Mutations in a nanobody designed against ribosomal protein L6

The starting design was a 119-residue nanobody (VHH) with no reliably defined position on its target, 50S ribosomal protein L6. All structures and binding effects described here were computed, not measured.

Target sequence: MVIGVTEGFTKKLQLVGVGYRAAVKGNVINLSLGFSHPVDHQLPAGITAECPTQTEIVLKGADKQVIGQVAADLRAYRRPEPYKGKGVRYADEVVRTKEAKKK

Starting design: QVQLVETGGGLVQPGGSLRLSCAASGFTFGYGMVGWARQVPGKGLEWVSRIYYDGTSLYQDSVKGRFTISRDNAKSTVYLQMNSLKPEDTAVYYCAKLMYEDGREYYLWGQGTQVTVSS

This is the structural model for those sequences.
Amino acid sequence: MVIGVTEGFTKKLQLVGVGYRAAVKGNVINLSLGFSHPVDHQLPAGITAECPTQTEIVLKGADKQVIGQVAADLRAYRRPEPYKGKGVRYADEVVRTKEAKKK
Amino acid sequence: QVQLVETGGGLVQPGGSLRLSCAASGFTFGYGMVGWARQVPGKGLEWVSRIYYDGTSLYQDSVKGRFTISRDNAKSTVYLQMNSLKPEDTAVYYCAKLMYEDGREYYLWGQGTQVTVSS
Repeated sequence: MVIGVTEGFTKKLQLVGVGYRAAVKGNVINLSLGFSHPVDHQLPAGITAECPTQTEIVLKGADKQVIGQVAADLRAYRRPEPYKGKGVRYADEVVRTKEAKKK
Repeated sequence: QVQLVETGGGLVQPGGSLRLSCAASGFTFGYGMVGWARQVPGKGLEWVSRIYYDGTSLYQDSVKGRFTISRDNAKSTVYLQMNSLKPEDTAVYYCAKLMYEDGREYYLWGQGTQVTVSS
């Protein structure tokens, strides 16, 4: 059985805020989120990450539940503000906030 | 069947200490954040402390210097060492783990453990 070899799951996060940035070193994501020190978030086995830009994190792996949990854990460091979205957020949650920005 | 089990609550005099424990049953914490919140009588639920996998810990201002959160990742257990307890610390203390399921985040809460600080 070759299930899981053909496709992985992907989850993307964005960092919004002055000076917020992310970088990946091996299986650790280093986050600068305005704390007094950077945060090092360990990735579980089977999950890889990359940062296409300093403000984007792309998670990949074969287990959708594990990817979702990692993404939720990363977002929890700085949950986004309601109308500016400052913080760590899922890339796909931006679609629903554009109507609020008209105000 | 997943759950969080808190232990260690009780009655203690002002200035005393308690150590709360919260263990995962049916799952492991993994690399995620775990925390403690409390329900103070007559008030809403408030966060007390959070701990991340790398040991980074955050505290509500009113407990800084008195409470220490720690975790044992191998046992999927988190602890709250509460020193110099005050009557205003009286509350039901809940352990919480951020969960993700079917595209939704939610907190898994324990049943709570009563901490009472009185003479």

Numbering runs sequentially along each chain rather than by an antibody scheme. All mutations were in the binder, and each candidate was compared with the current lead, initially the starting design.

The first candidate carried M99D and E105D in CDR3, which were predicted to compromise affinity for the target. A flexible hydrophobic side chain became an acid, and an existing acid was shortened. Neither design had a dependable pose, so contacts could not explain the loss.

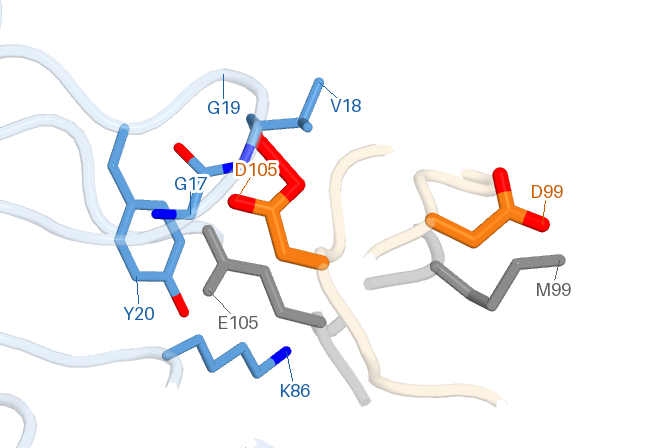
E105D and M99D near target G17, V18, G19, Y20 and K86, with the old binder laid onto the new pose, old side chains gray, new ones orange and target residues blue. In every panel, a dashed line is a polar contact in that particular model; some don't hold up in repeat predictions, and the text doesn't count them.

With Y31H in CDR1 and Y52L in CDR2, the complex was expected to form less readily. The tyrosines gave way to a smaller polar ring and a branched aliphatic group. Lost aromatic surface may have mattered, but the binder's placement remained uncertain.

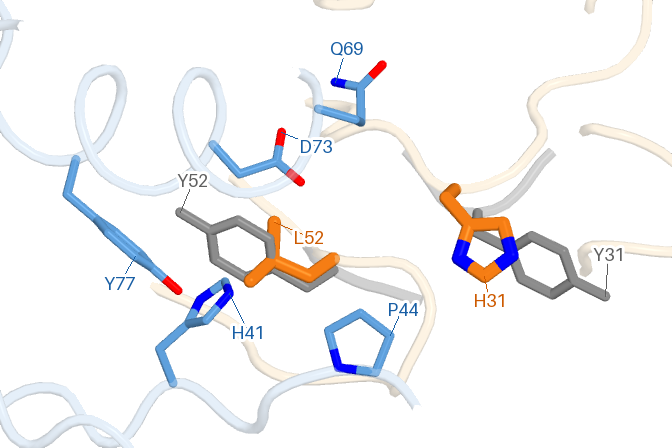
Y31H and Y52L near target H41, P44, Q69, D73 and Y77, with the old binder laid onto the new pose.

The modelled outcome of L98D was a less stable complex. This CDR3 mutation exchanged a hydrophobic side chain for a short carboxylate, which is costly to bury, though there were no trustworthy contacts to show whether it was buried.

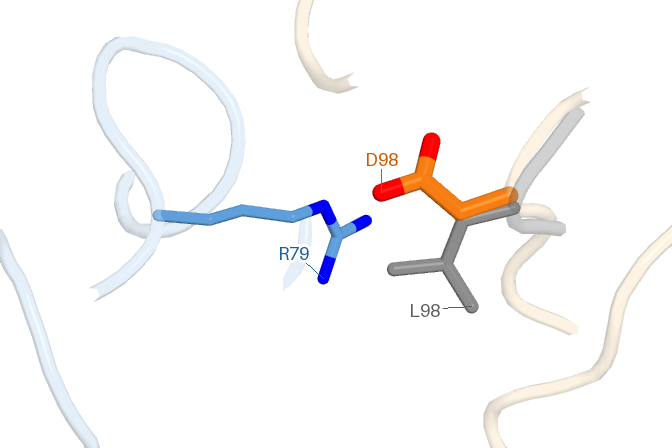
L98D near target R79, with the old binder laid onto the new pose.

The thing to know about L98Q was that it weakened the predicted interaction. Glutamine is polar but neutral, so negative charge alone seemed unlikely to account for the losses at this position. The pose stayed unresolved.

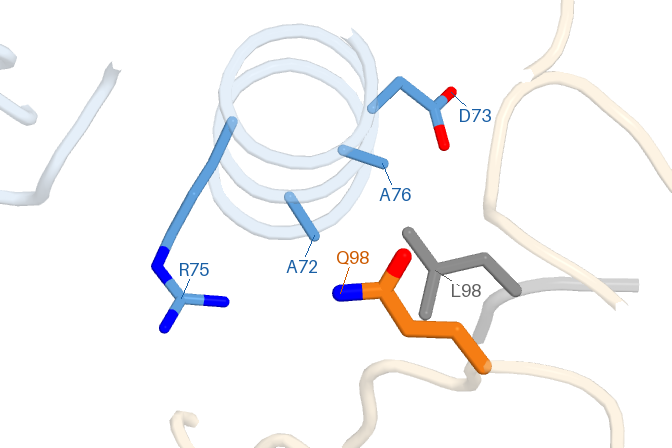
L98Q with target A72, D73, R75 and A76.

There was reason to expect that L98R with M99H made binding weaker. Adjacent hydrophobic CDR3 residues became a long cation and a polar ring. The binder again found no clear seat, and the two effects could not be separated.

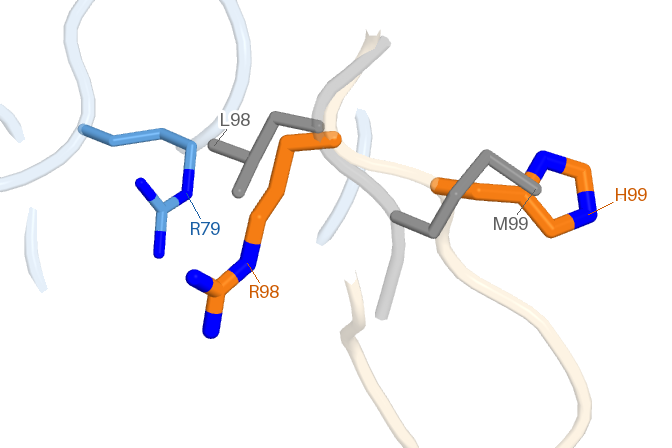
L98R and M99H near target R79, with the old binder laid onto the new pose.

The D102T mutation lowered predicted affinity. It removed a negative charge from CDR3 and introduced a small, branched side chain bearing a hydroxyl. No reliable contacts were available to say why this hurt.

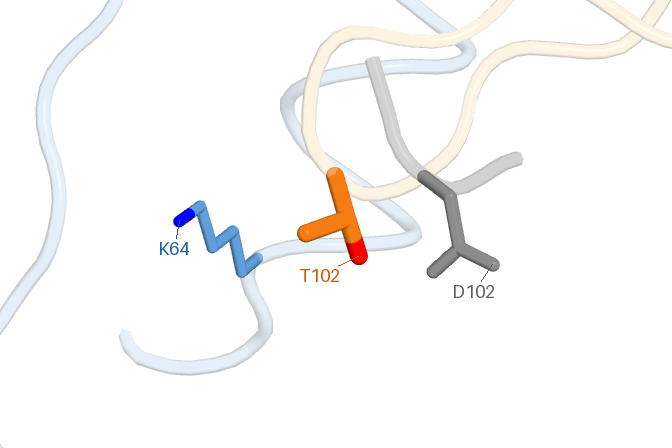
D102T with target K64.

When the binder took on G32I and K97H, its complex was predicted to form less readily. Isoleucine added bulk at a flexible CDR1 glycine, while histidine shortened and largely neutralized the side chain at the base of CDR3. Placement was uncertain before and after.

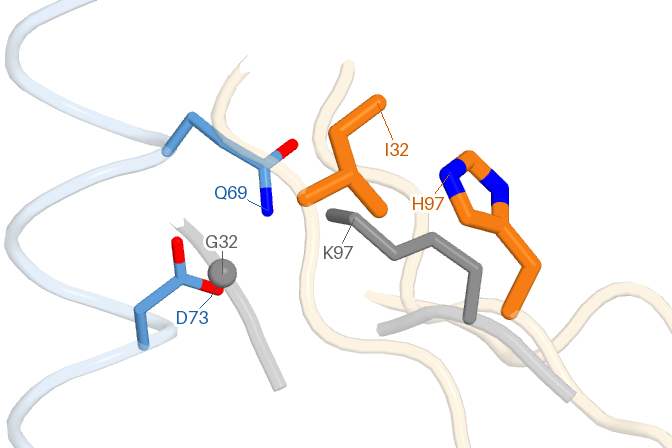
G32I and K97H with target Q69 and D73.

The computed outcome of G32N with E105Q was a destabilized complex. CDR1 gained an amide and CDR3 lost a negative charge, without settling the binder on the target. The starting design remained the current lead.

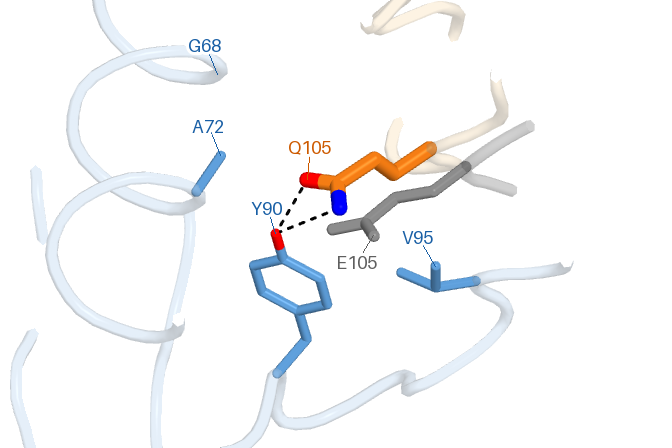
E105Q near target G68, A72, Y90 and V95, with the old binder laid onto the new pose.

Pairing L98D with Y107L weakened the modelled interaction. Replacing a CDR3 tyrosine with leucine did not rescue the aspartate already tried alone. With the pose still in doubt, the contribution of Y107L was unknown.

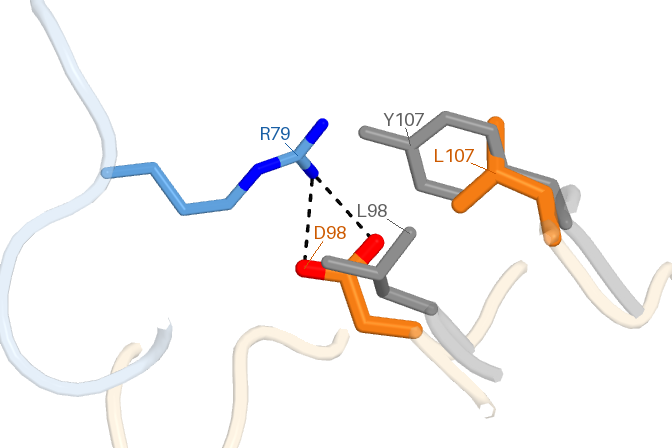
L98D and Y107L near target R79, with the old binder laid onto the new pose.

L98E was expected to make binding weaker. Glutamate reaches farther than aspartate, but it too left the pose undefined. All three polar replacements tried alone had now lost to leucine, suggesting that its hydrophobic character was useful.

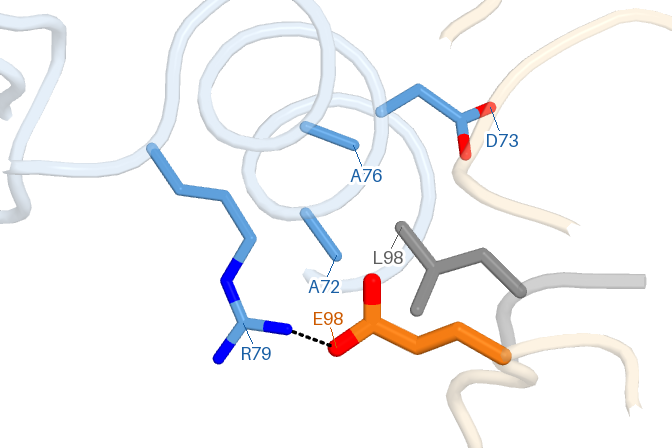
L98E with target A72, D73, A76 and R79.

The L98W and Y100R mutations together compromised predicted affinity. Position 98 stayed hydrophobic but grew much larger, and a nearby CDR3 aromatic became a cation. Either change could have been responsible, and no credible pose distinguished them.

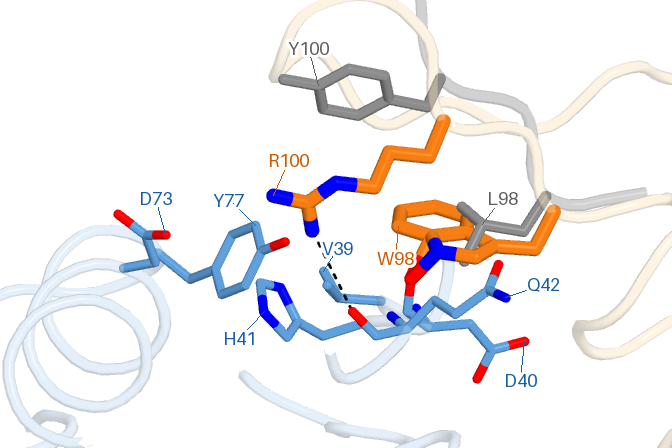
Y100R and L98W near target V39, D40, H41, Q42, D73 and Y77, with the old binder laid onto the new pose.

With L98K and Y100L, the complex was computed to form less readily. This candidate put a positive charge at 98 and removed the ring at 100. Its contacts were too uncertain to interpret, and the starting design was kept.

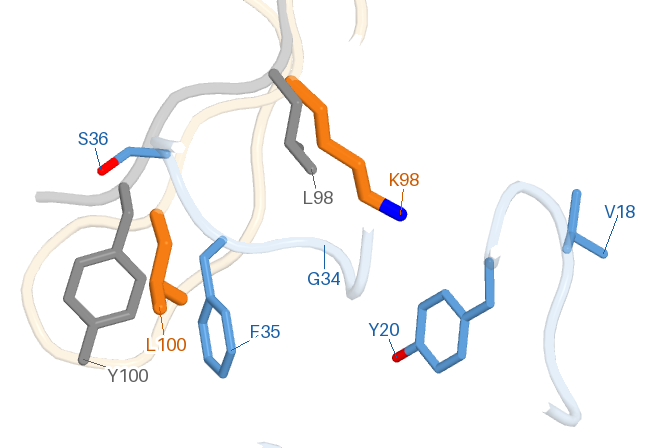
Y100L and L98K near target V18, Y20, G34, F35 and S36, with the old binder laid onto the new pose.

The predicted outcome of L58F with E105D was a more stable complex, and the binder now adopted a well-defined pose. In CDR2, F58 rested against target F35 and Y77, an aromatic patch suited to a phenyl ring. In CDR3, D105 lay against target A72, formed a salt bridge with target R75 and hydrogen-bonded to target Y90.

Neither mutation was tested alone. E105D had earlier been part of a losing pair with M99D, so it did not guarantee a gain in every setting. L58F and E105D were both carried forward in the current lead.

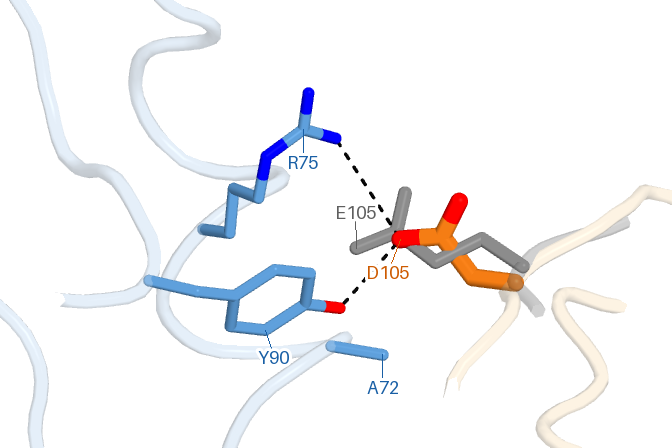
E105D with target A72, R75 and Y90.

The point about Y31M with G32P was that it greatly weakened the predicted interaction. In the current lead, binder Y31 hydrogen-bonded to target H41 and the backbone of target Q42, and nestled among target H41, P44, Q69, V70 and D73. Binder G32 only grazed target Q69 and D73. After these CDR1 mutations, the defined pose was gone. Methionine lacks tyrosine's ring and hydroxyl, and proline restricts a backbone that glycine leaves free, so either could have unseated the loop. Both were dropped.

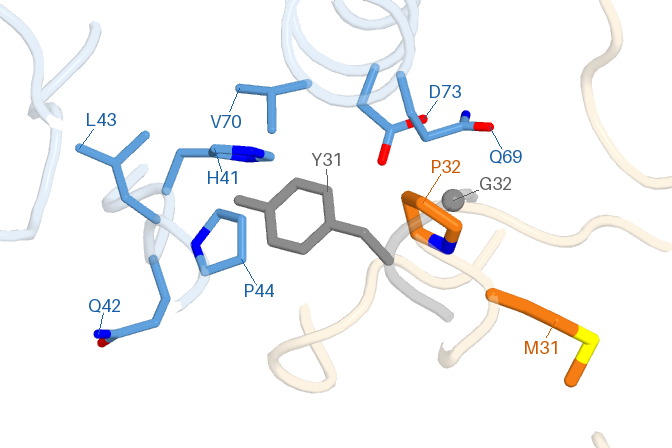
Y31M and G32P near target H41, Q42, L43, P44, Q69, V70 and D73, with the variant laid onto the earlier design's pose.

There was reason to expect that Y52F with D54K, both in CDR2, made binding stronger. Binder Y52 had leaned on target D73 and Y77 and hydrogen-bonded to their backbone. F52 gave up that bonding, kept the packing and also reached target A76. Binder residue 54 sat against target Q42 as either aspartate or lysine.

Better nonpolar contact with the target helix may have helped. So may the charge reversal, since target D40 lay nearby, although no salt bridge appeared. The gain belonged to the pair, and both mutations entered the current lead.

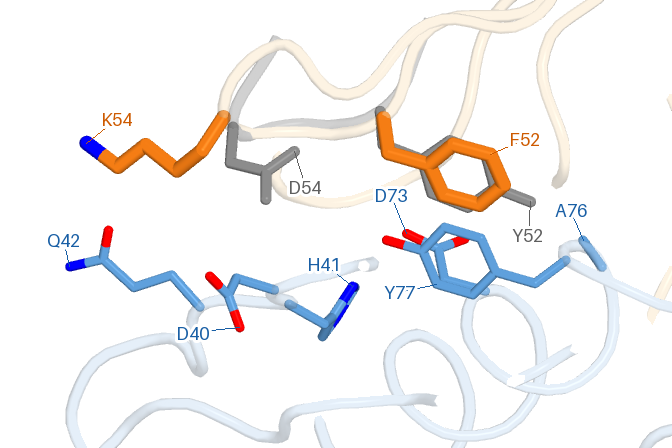
Y52F and D54K with target D40, H41, Q42, D73, A76 and Y77.

The G32D and K97P mutations severely compromised predicted affinity. Binder D32, like the glycine before it, only brushed target Q69 and D73. Binder K97 had made marginal contact with target Q69, and P97 kept no lasting contact. These small differences did not explain so large a loss. An acid beside target D73 may have been repelled, or proline may have distorted the base of CDR3. The current lead stood.

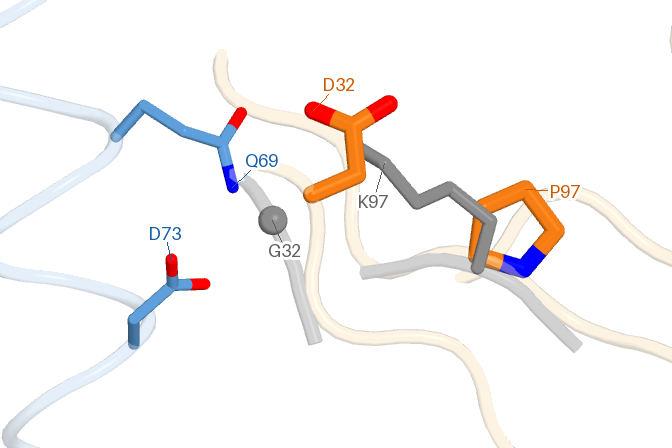
G32D and K97P with target Q69 and D73.

With F52W, the complex was predicted to form more readily. Binder W52 retained phenylalanine's packing against target D73, A76 and Y77 and added a hydrogen bond to the backbone of target D73. Its broad indole ring carries an NH donor, so it plausibly combined the packing seen with phenylalanine and some of the polar bonding seen with tyrosine. This gain could be assigned to a single mutation, and the candidate became the current lead.

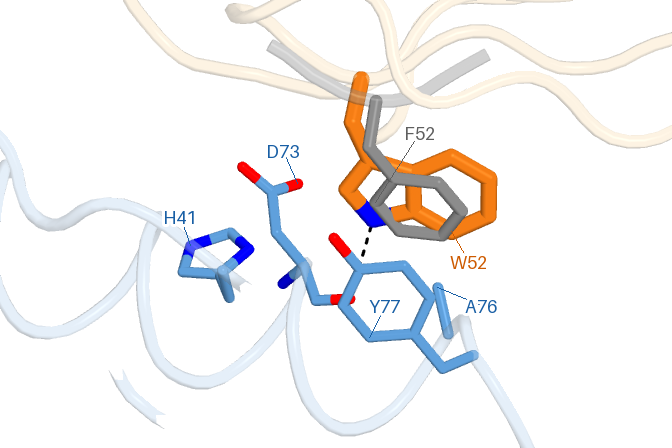
F52W with target H41, D73, A76 and Y77.

The modelled outcome of Y107Q was an essentially unchanged complex stability. Tyrosine and glutamine alike only skimmed target R79, consistent with a CDR3 position at the rim of the interface where the ring contributed little. The mutation was not retained.

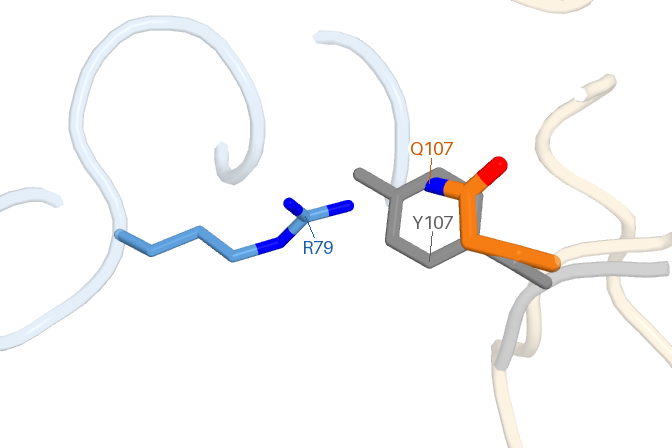
Y107Q with target R79.

The best design overall was the F52W candidate, which differed from the start by Y52W, D54K, L58F and E105D. Its predicted binding was far better than that of the starting design, and its interface was modelled with confidence.

Final design: QVQLVETGGGLVQPGGSLRLSCAASGFTFGYGMVGWARQVPGKGLEWVSRIWYKGTSFYQDSVKGRFTISRDNAKSTVYLQMNSLKPEDTAVYYCAKLMYEDGRDYYLWGQGTQVTVSS

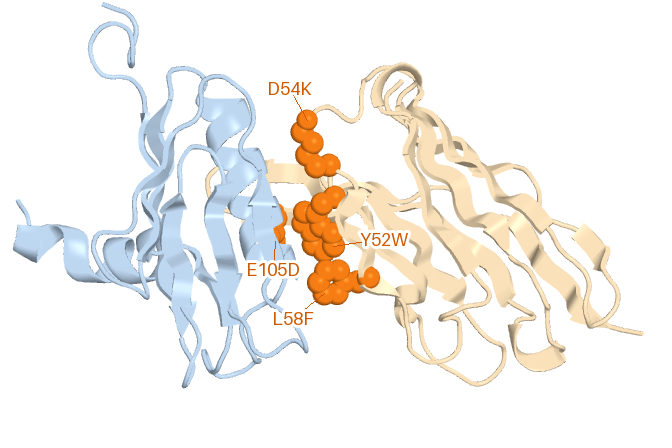
The whole final complex, with the target pale blue, the binder pale orange and the side chains that differ from the start shown as orange spheres.

The predictions favored a binder that covered the target's helical face from G68 to Y77 and reached the neighboring strands and loops. In CDR2, they favored an aromatic at 52, with tryptophan the best tried, lying over target D73, A76 and Y77 and bonding to the backbone. Binder F58 met target F35 and Y77, K54 met target Q42, and the short acid D105 engaged target R75 and Y90, although each of these three was supported only as part of a pair.

Unchanged residues carried the rest of the final interface. Binder L98 packed against target A72 and bonded through its backbone to target Q69, which also took a hydrogen bond from binder K97. Binder Y100 covered target G68 and Q69, and Y31 rested on target P44. The backbone of binder M33 bonded to target D73, and binder R50 to the backbone of target A76.

The predictions favored keeping leucine at 98 over polar or acidic replacements, though these were tested before a pose emerged. On the evidence of paired mutations, they also favored keeping tyrosines at 31 and 100, glycine at 32 and lysine at 97. The largest losses came from pairs that put proline at 32 or 97, making those the combinations most worth avoiding, whereas position 107 tolerated glutamine with little predicted effect.